# Side-chain choices for a minibinder against PYL9

This site on the asterid abscisic acid receptor PYL9 poses a problem of mixed chemistry. It exposes phenylalanines, prolines and valines alongside lysines, arginines and a glutamate, so a binder must cover nonpolar surface while leaving charged groups access to water or a partner.

Target sequence: MEAQYIIRHHRHHPREHQCSSAVVKHIKAPVDIVWSAVRRFDQPQKYKPFVSRCIVRDDFKIGSVREVNVKSGLPATTSTEMLELLDDQEHILGIKIVGGDHRLKNYSSVITVHPEIIDGMPGAMVIESFVVDVPEGNTQDETCYFVNAVINCNLKSLAVVSERMALQVFTCWKRAQNRRPM

Starting minibinder, 72 residues: MTREEKPQDAARRVLEMVEAETGRPASEKTKRIIRALGSIIVDVLEDNGVDDEDDLQEFIDNYVYFAIWVGQ

This is the structural model for those sequences.
Amino acid sequence: MEAQYIIRHHRHHPREHQCSSAVVKHIKAPVDIVWSAVRRFDQPQKYKPFVSRCIVRDDFKIGSVREVNVKSGLPATTSTEMLELLDDQEHILGIKIVGGDHRLKNYSSVITVHPEIIDGMPGAMVIESFVVDVPEGNTQDETCYFVNAVINCNLKSLAVVSERMALQVFTCWKRAQNRRPM
Amino acid sequence: MTREEKPQDAARRVLEMVEAETGRPASEKTKRIIRALGSIIVDVLEDNGVDDEDDLQEFIDNYVYFAIWVGQ
Repeated sequence: MEAQYIIRHHRHHPREHQCSSAVVKHIKAPVDIVWSAVRRFDQPQKYKPFVSRCIVRDDFKIGSVREVNVKSGLPATTSTEMLELLDDQEHILGIKIVGGDHRLKNYSSVITVHPEIIDGMPGAMVIESFVVDVPEGNTQDETCYFVNAVINCNLKSLAVVSERMALQVFTCWKRAQNRRPM
Repeated sequence: MTREEKPQDAARRVLEMVEAETGRPASEKTKRIIRALGSIIVDVLEDNGVDDEDDLQEFIDNYVYFAIWVGQ
């Protein structure tokens, strides 16, 4: 099945005390536009609604660490995250959470962006998957529902940002054409 | 509705759906989180020029599940 081809980058091999899941989002924007937001390891706030700011001292290369600040009023304030995989040709980003004042321990995730046609126009299928330890006192279902909720919020925001960027590119292109003599 | 009133309306809608889904009043911890979510929802929509009610409702739906699980 084509779903198994798509999922091949999202195998996490969870251990007994871990949970793993994946979320799929279809976005009405070209892959390059969606990827331009996803690939910015140094600027997760471009699309992640819970992030207020991010600091990366190195250029985004494998092993780089970002310090993420969470917006006020949420039950966490910081997250320390490491870039594990960045493939601009295959549109793959992998991260690991290595610290922070949240309960996500040994969290790893992979996001991939795939071209597709939506309503006759270029679009993108985004897949984000993770593995994480189940915290003491929680079940696998509780942990996966929480992470899935975070990813769903992030991917809906990615869709809105990407679809607006696609509209802006199209509008600028139409304006340039309208300046030409007919 | 003013842009400053929109975060309160978004938070109200999330709170109503959380209480409907759980069948009980939300805790004060959960209510504080929901107020923050209302501002976050509106910021994302306004930063991206989204004024479609279907998009707003999808945002609210996603944030309801988030609020239920973080409030445990």

All structures and binding outcomes here are predictions from a computed model of the interface, not measurements.

The binder's second helix lies against target loops around Phe50 and Pro75, while its third follows the helical stretch from target Glu142 to Val160. Every mutation is in the binder. Each variant is built from and compared with the reference, the best design so far, beginning with the starting sequence.

1. With arginine in place of Glu46, predicted binding is sharply reduced. This second-helix glutamate has no stable contact with the target, and the variant cannot be placed reliably on the site. Reversing the charge may disturb the binder itself, but the contacts offer no explanation.

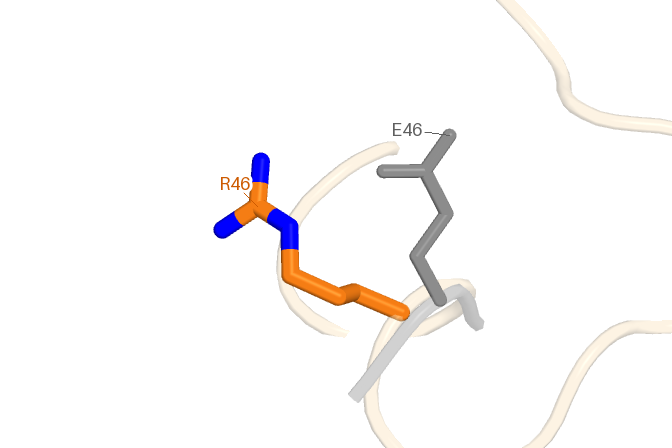
Arginine (new side chain, orange) in place of Glu46 (old, gray), with no target residues (blue in other close-ups) near enough to draw. Dashes in these pictures mark polar contacts in a single prediction; a bond that most other predictions lack is treated as absent in the text.

2. Aspartate in place of Leu37 greatly reduces predicted binding. The leucine, on the second helix, only grazes target Phe50 and Leu74, yet the variant has no dependable bound position. A carboxylate is probably costly to shield from water beside these nonpolar residues.

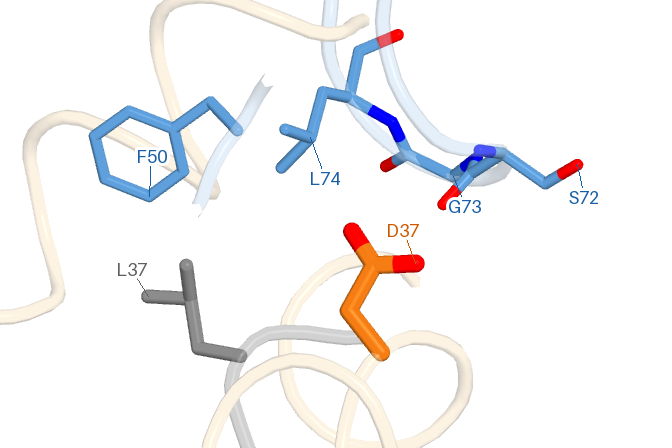
Aspartate in place of Leu37, overlaid on the reference pose near target Phe50, Ser72, Gly73 and Leu74.

3. Leucine in place of Arg32 comes with glutamate in place of Phe59, and predicted binding is strongly reduced. In the reference, Arg32 just brushes target Gly73, whereas Phe59, on the third helix, rests against target Lys156, Ser157 and Val160. The variant's placement is uncertain. Losing the ring is the likelier cause, although the two mutations are not separated.

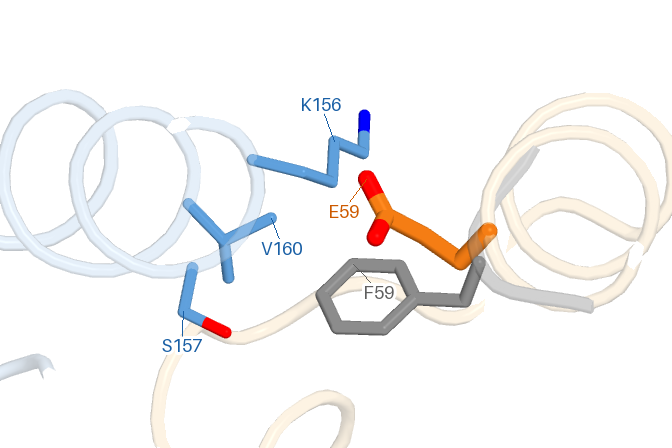
Glutamate in place of Phe59, overlaid on the reference pose beside target Lys156, Ser157 and Val160.

4. Valine in place of Ile40 leaves predicted binding much reduced. From the second helix, isoleucine reaches target Pro49, Phe50, Lys71 and Leu74, bridging two loops. With valine, no convincing complex emerges. It is only one carbon smaller, which suggests that reach matters here as well as nonpolar character.

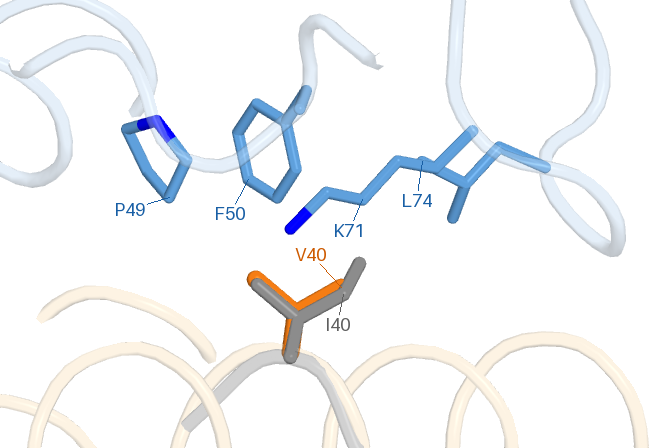
Valine in place of Ile40, with target Pro49, Phe50, Lys71 and Leu74.

5. With proline in place of Glu46, predicted binding is severely reduced. There is no lasting target contact to lose, yet the binder's position becomes uncertain. Proline can disrupt a helix, but helix-friendly arginine is also costly here, so glutamate may play a role that the contacts do not reveal.

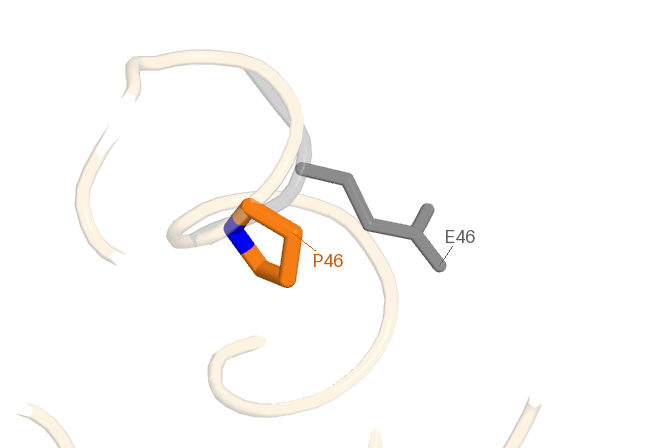
Proline in place of Glu46, overlaid on the reference pose, with no target residue near enough to draw.

6. Methionine in place of Val50 reduces predicted binding by a wide margin. The valine sits in the loop between the second and third helices, against target Val160. The variant yields no trustworthy arrangement, perhaps because a longer side chain fits this spot poorly.

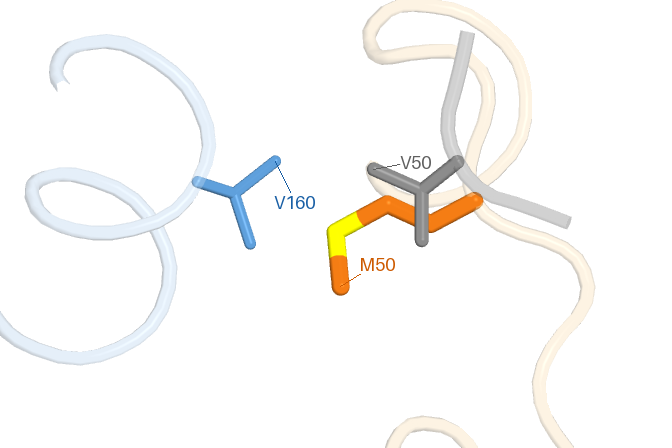
Methionine in place of Val50, beside target Val160.

7. With isoleucine in place of Val44, predicted binding is essentially unchanged. Either side chain meets target Pro49 from the second helix, and binder Leu37 now settles against target Phe50. The extra carbon appears to fit without clear benefit, so the reference keeps valine.

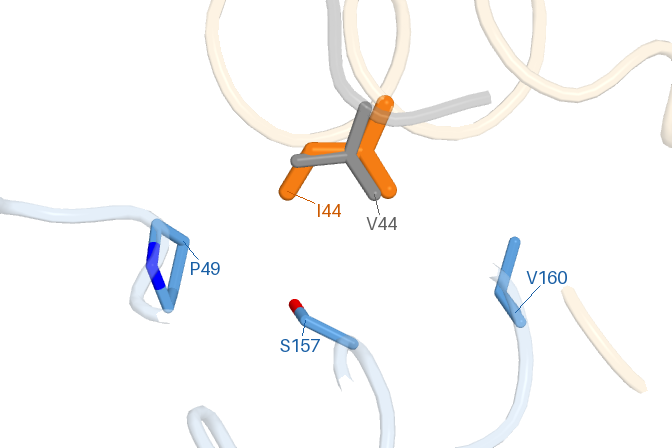
Isoleucine in place of Val44, with target Pro49, Ser157 and Val160.

8. Tyrosine in place of Asn48 sharply reduces predicted binding. Asparagine, at the end of the second helix, nestles against target Val160, Val161 and Arg164. The variant cannot be docked with confidence, and the large ring may simply need more room than these neighbors allow.

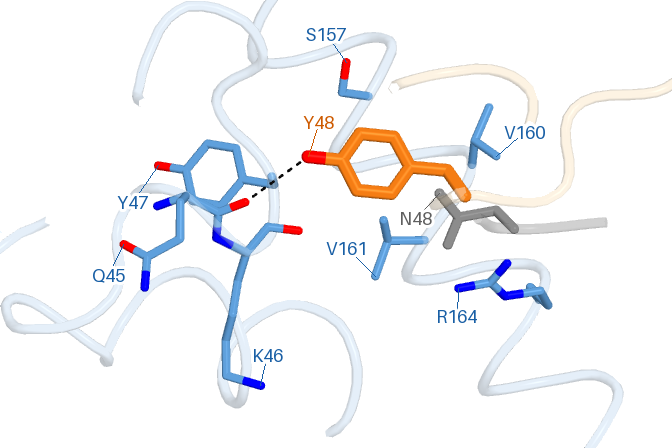
Tyrosine in place of Asn48, among target residues including Tyr47, Val160, Val161 and Arg164.

9. For tyrosine in place of Val50, predicted binding is greatly reduced. Valine's contact with target Val160 gives way to a complex too uncertain to interpret. Together with the methionine result, this suggests that the binder's loop needs a compact residue here.

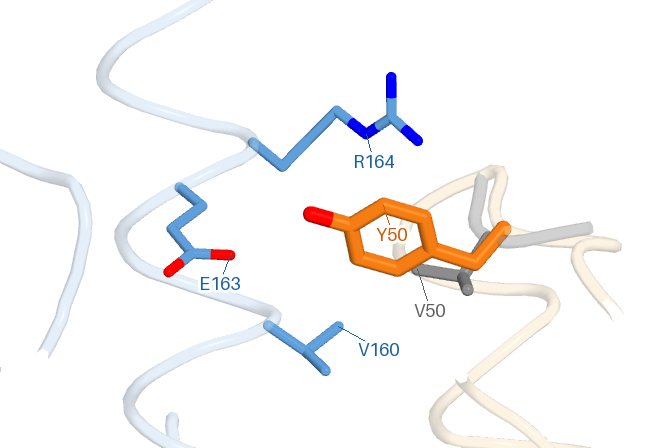
Tyrosine in place of Val50, with target Val160, Glu163 and Arg164.

10. Glutamine in place of Glu58 reduces predicted binding. The third-helix glutamate forms salt bridges with target Lys25 and Lys156 and also lies against the latter. Glutamine makes only a hydrogen bond to Lys156. Because the side chains are similar in shape, the missing charge is the likely cause.

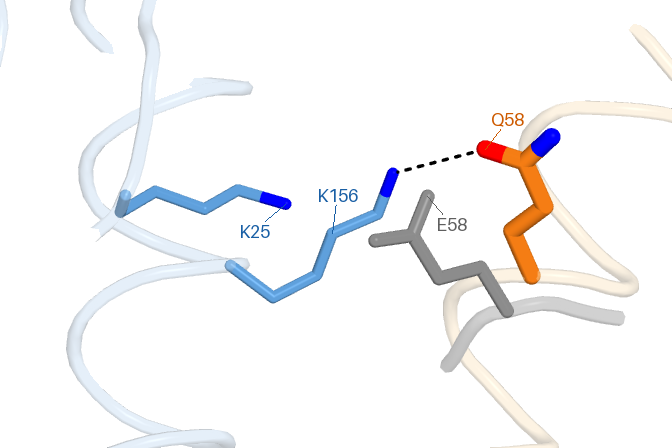
Glutamine in place of Glu58, with target Lys25 and Lys156.

11. With valine in place of Tyr65 and leucine in place of Val70, predicted binding is improved, and this variant becomes the reference. Both sit on the third helix. Tyr65 scarcely reaches target Ala149, whereas Val65 fits against both Ala149 and Tyr145. Leu70 keeps valine's contact with target Pro75 but loses Phe146.

Elsewhere, binder Leu37 closes onto target Phe50 and Leu74, binder Asn62 gains target Ala149, and binder Phe59 loses target Val160. The nonpolar surfaces may mesh better overall, but neither mutation can be credited alone.

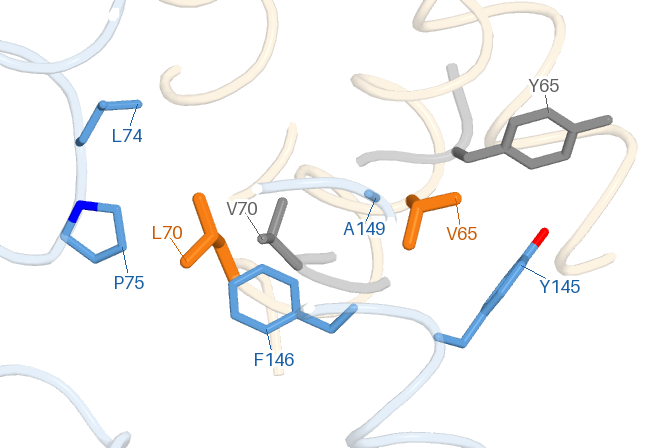
Valine in place of Tyr65 and leucine in place of Val70, with target Leu74, Pro75, Tyr145, Phe146 and Ala149.

12. Glutamine in place of Phe59 strongly reduces predicted binding. The ring covers target Cys153, Lys156 and Ser157, while glutamine retains only Lys156. Binder Asn48 also loses target Val161, and binder Glu58 loses its salt bridge to target Lys25. A broad ring probably seats this region better than a flexible polar chain, consistent with the earlier glutamate variant.

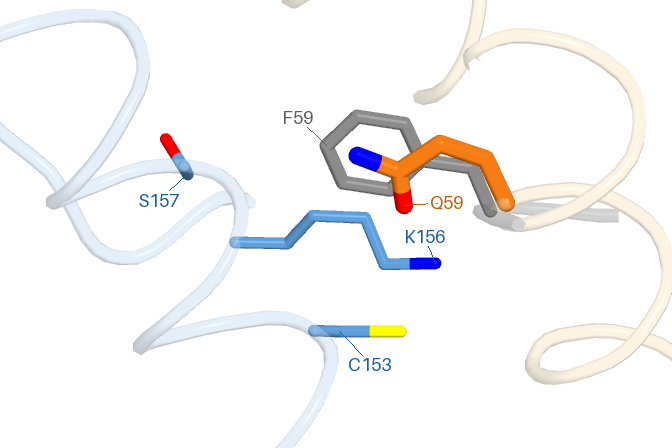
Glutamine in place of Phe59, with target Cys153, Lys156 and Ser157.

13. Tyrosine in place of Trp69 improves predicted binding and is carried forward. In the reference, this tryptophan near the end of the third helix touches target Arg103, Pro135, Asn138, Glu142, Thr143 and Phe146. Tyrosine instead concentrates on Glu142, Tyr145 and Phe146. Binder Phe59 regains target Val160, while binder Asn62 loses target Ala149 and binder Gln72 loses a hydrogen bond to target Asn138. The smaller ring may suit the target's aromatic pair better, despite its narrower reach.

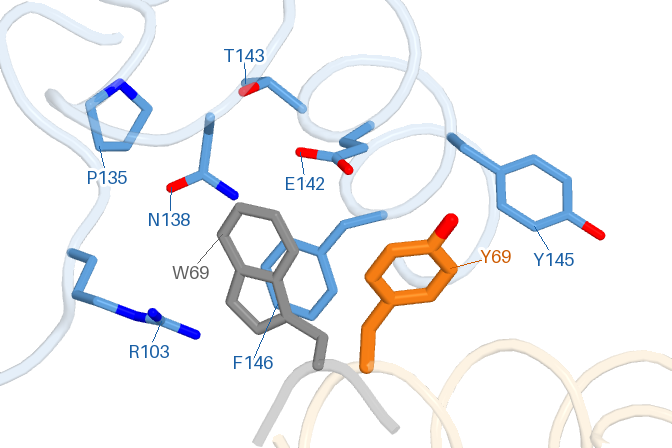
Tyrosine in place of Trp69, among target residues including Arg103, Glu142, Tyr145 and Phe146.

14. With leucine in place of Tyr63, predicted binding is greatly improved, giving a new reference. The third-helix tyrosine contacts target Phe50 and Cys153, and leucine only Phe50. However, binder Val44, Phe59 and Asn62 gain target Ser157, Cys153 and Ala149, respectively, although Phe59 loses Val160. A smaller side chain without a hydroxyl plausibly lets its neighbors settle more snugly.

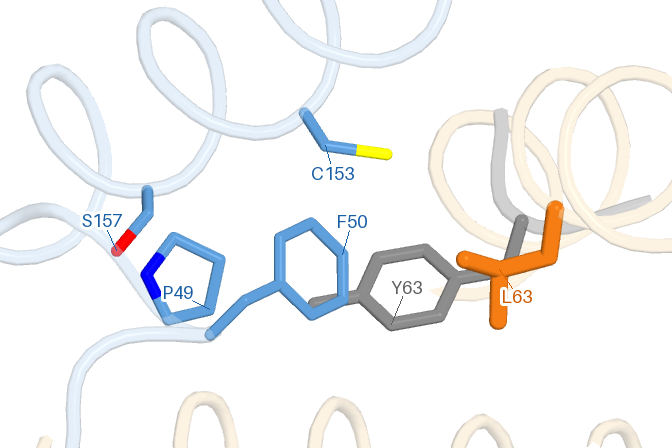
Leucine in place of Tyr63, with target Pro49, Phe50, Cys153 and Ser157.

15. Glycine in place of Arg32 leaves predicted binding about unchanged. Both residues merely skim target Gly73, so this second-helix side chain seems to contribute little to the interface. The reference retains arginine.

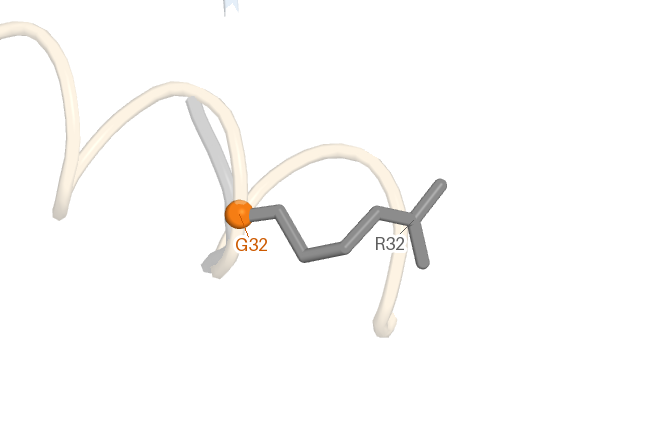
Glycine in place of Arg32, with no target residue near enough to draw.

16. With tyrosine in place of Phe59, predicted binding is effectively unchanged, and phenylalanine stays. Tyrosine preserves the contacts with target Cys153, Lys156 and Ser157 and adds hydrogen bonds to that serine's backbone and side chain. Binder Val44, meanwhile, loses contact with the same serine. That loss and the cost of taking a hydroxyl out of water may offset the new bonds.

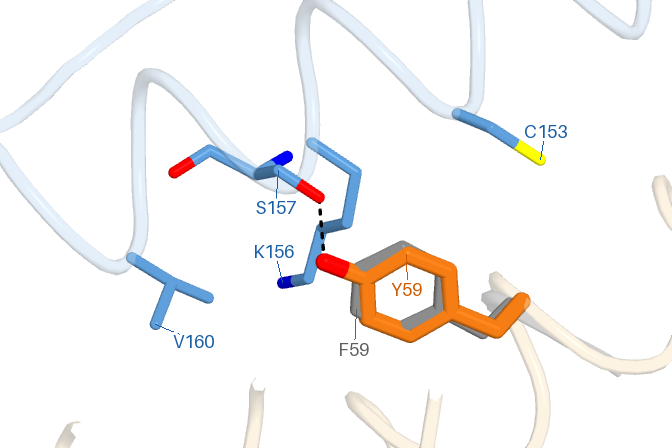
Tyrosine in place of Phe59, with target Cys153, Lys156, Ser157 and Val160.

The best design overall is variant 14, which carries Leu63, Val65, Tyr69 and Leu70. Its interface is modeled with confidence, and its predicted binding is greatly improved over the start.

Final sequence: MTREEKPQDAARRVLEMVEAETGRPASEKTKRIIRALGSIIVDVLEDNGVDDEDDLQEFIDNLVVFAIYLGQ

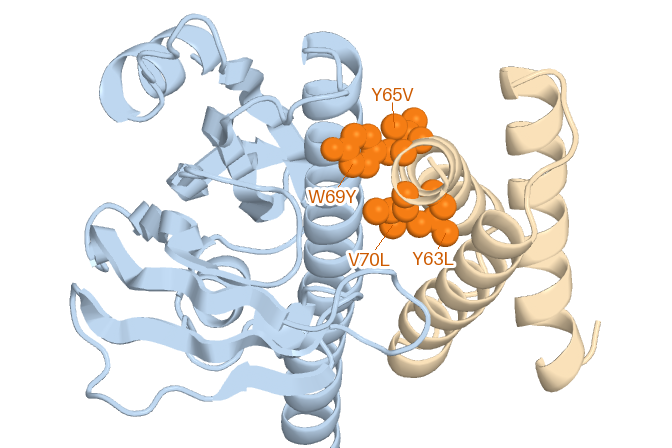
The final complex, with the target pale blue, the binder pale orange and side chains that differ from the start as orange spheres.

The predictions favor a closely fitted nonpolar core against PYL9. Binder Leu37, Ile40, Leu63 and Phe66 gather around target Phe50, with isoleucine preferred to valine at 40 and leucine to tyrosine at 63. Along the target's helix, the binder does best with an aromatic ring at 59, tyrosine rather than tryptophan at 69, and a negative charge at 58 facing target Lys25 and Lys156. Binder Val65 and Leu70 are favored as a pair.

The predictions argue against aspartate at binder position 37, flexible polar residues at 59, and added bulk at Asn48 or Val50 beside target Val160. They also favor leaving binder Glu46 alone, even though it makes no steady contact with the target.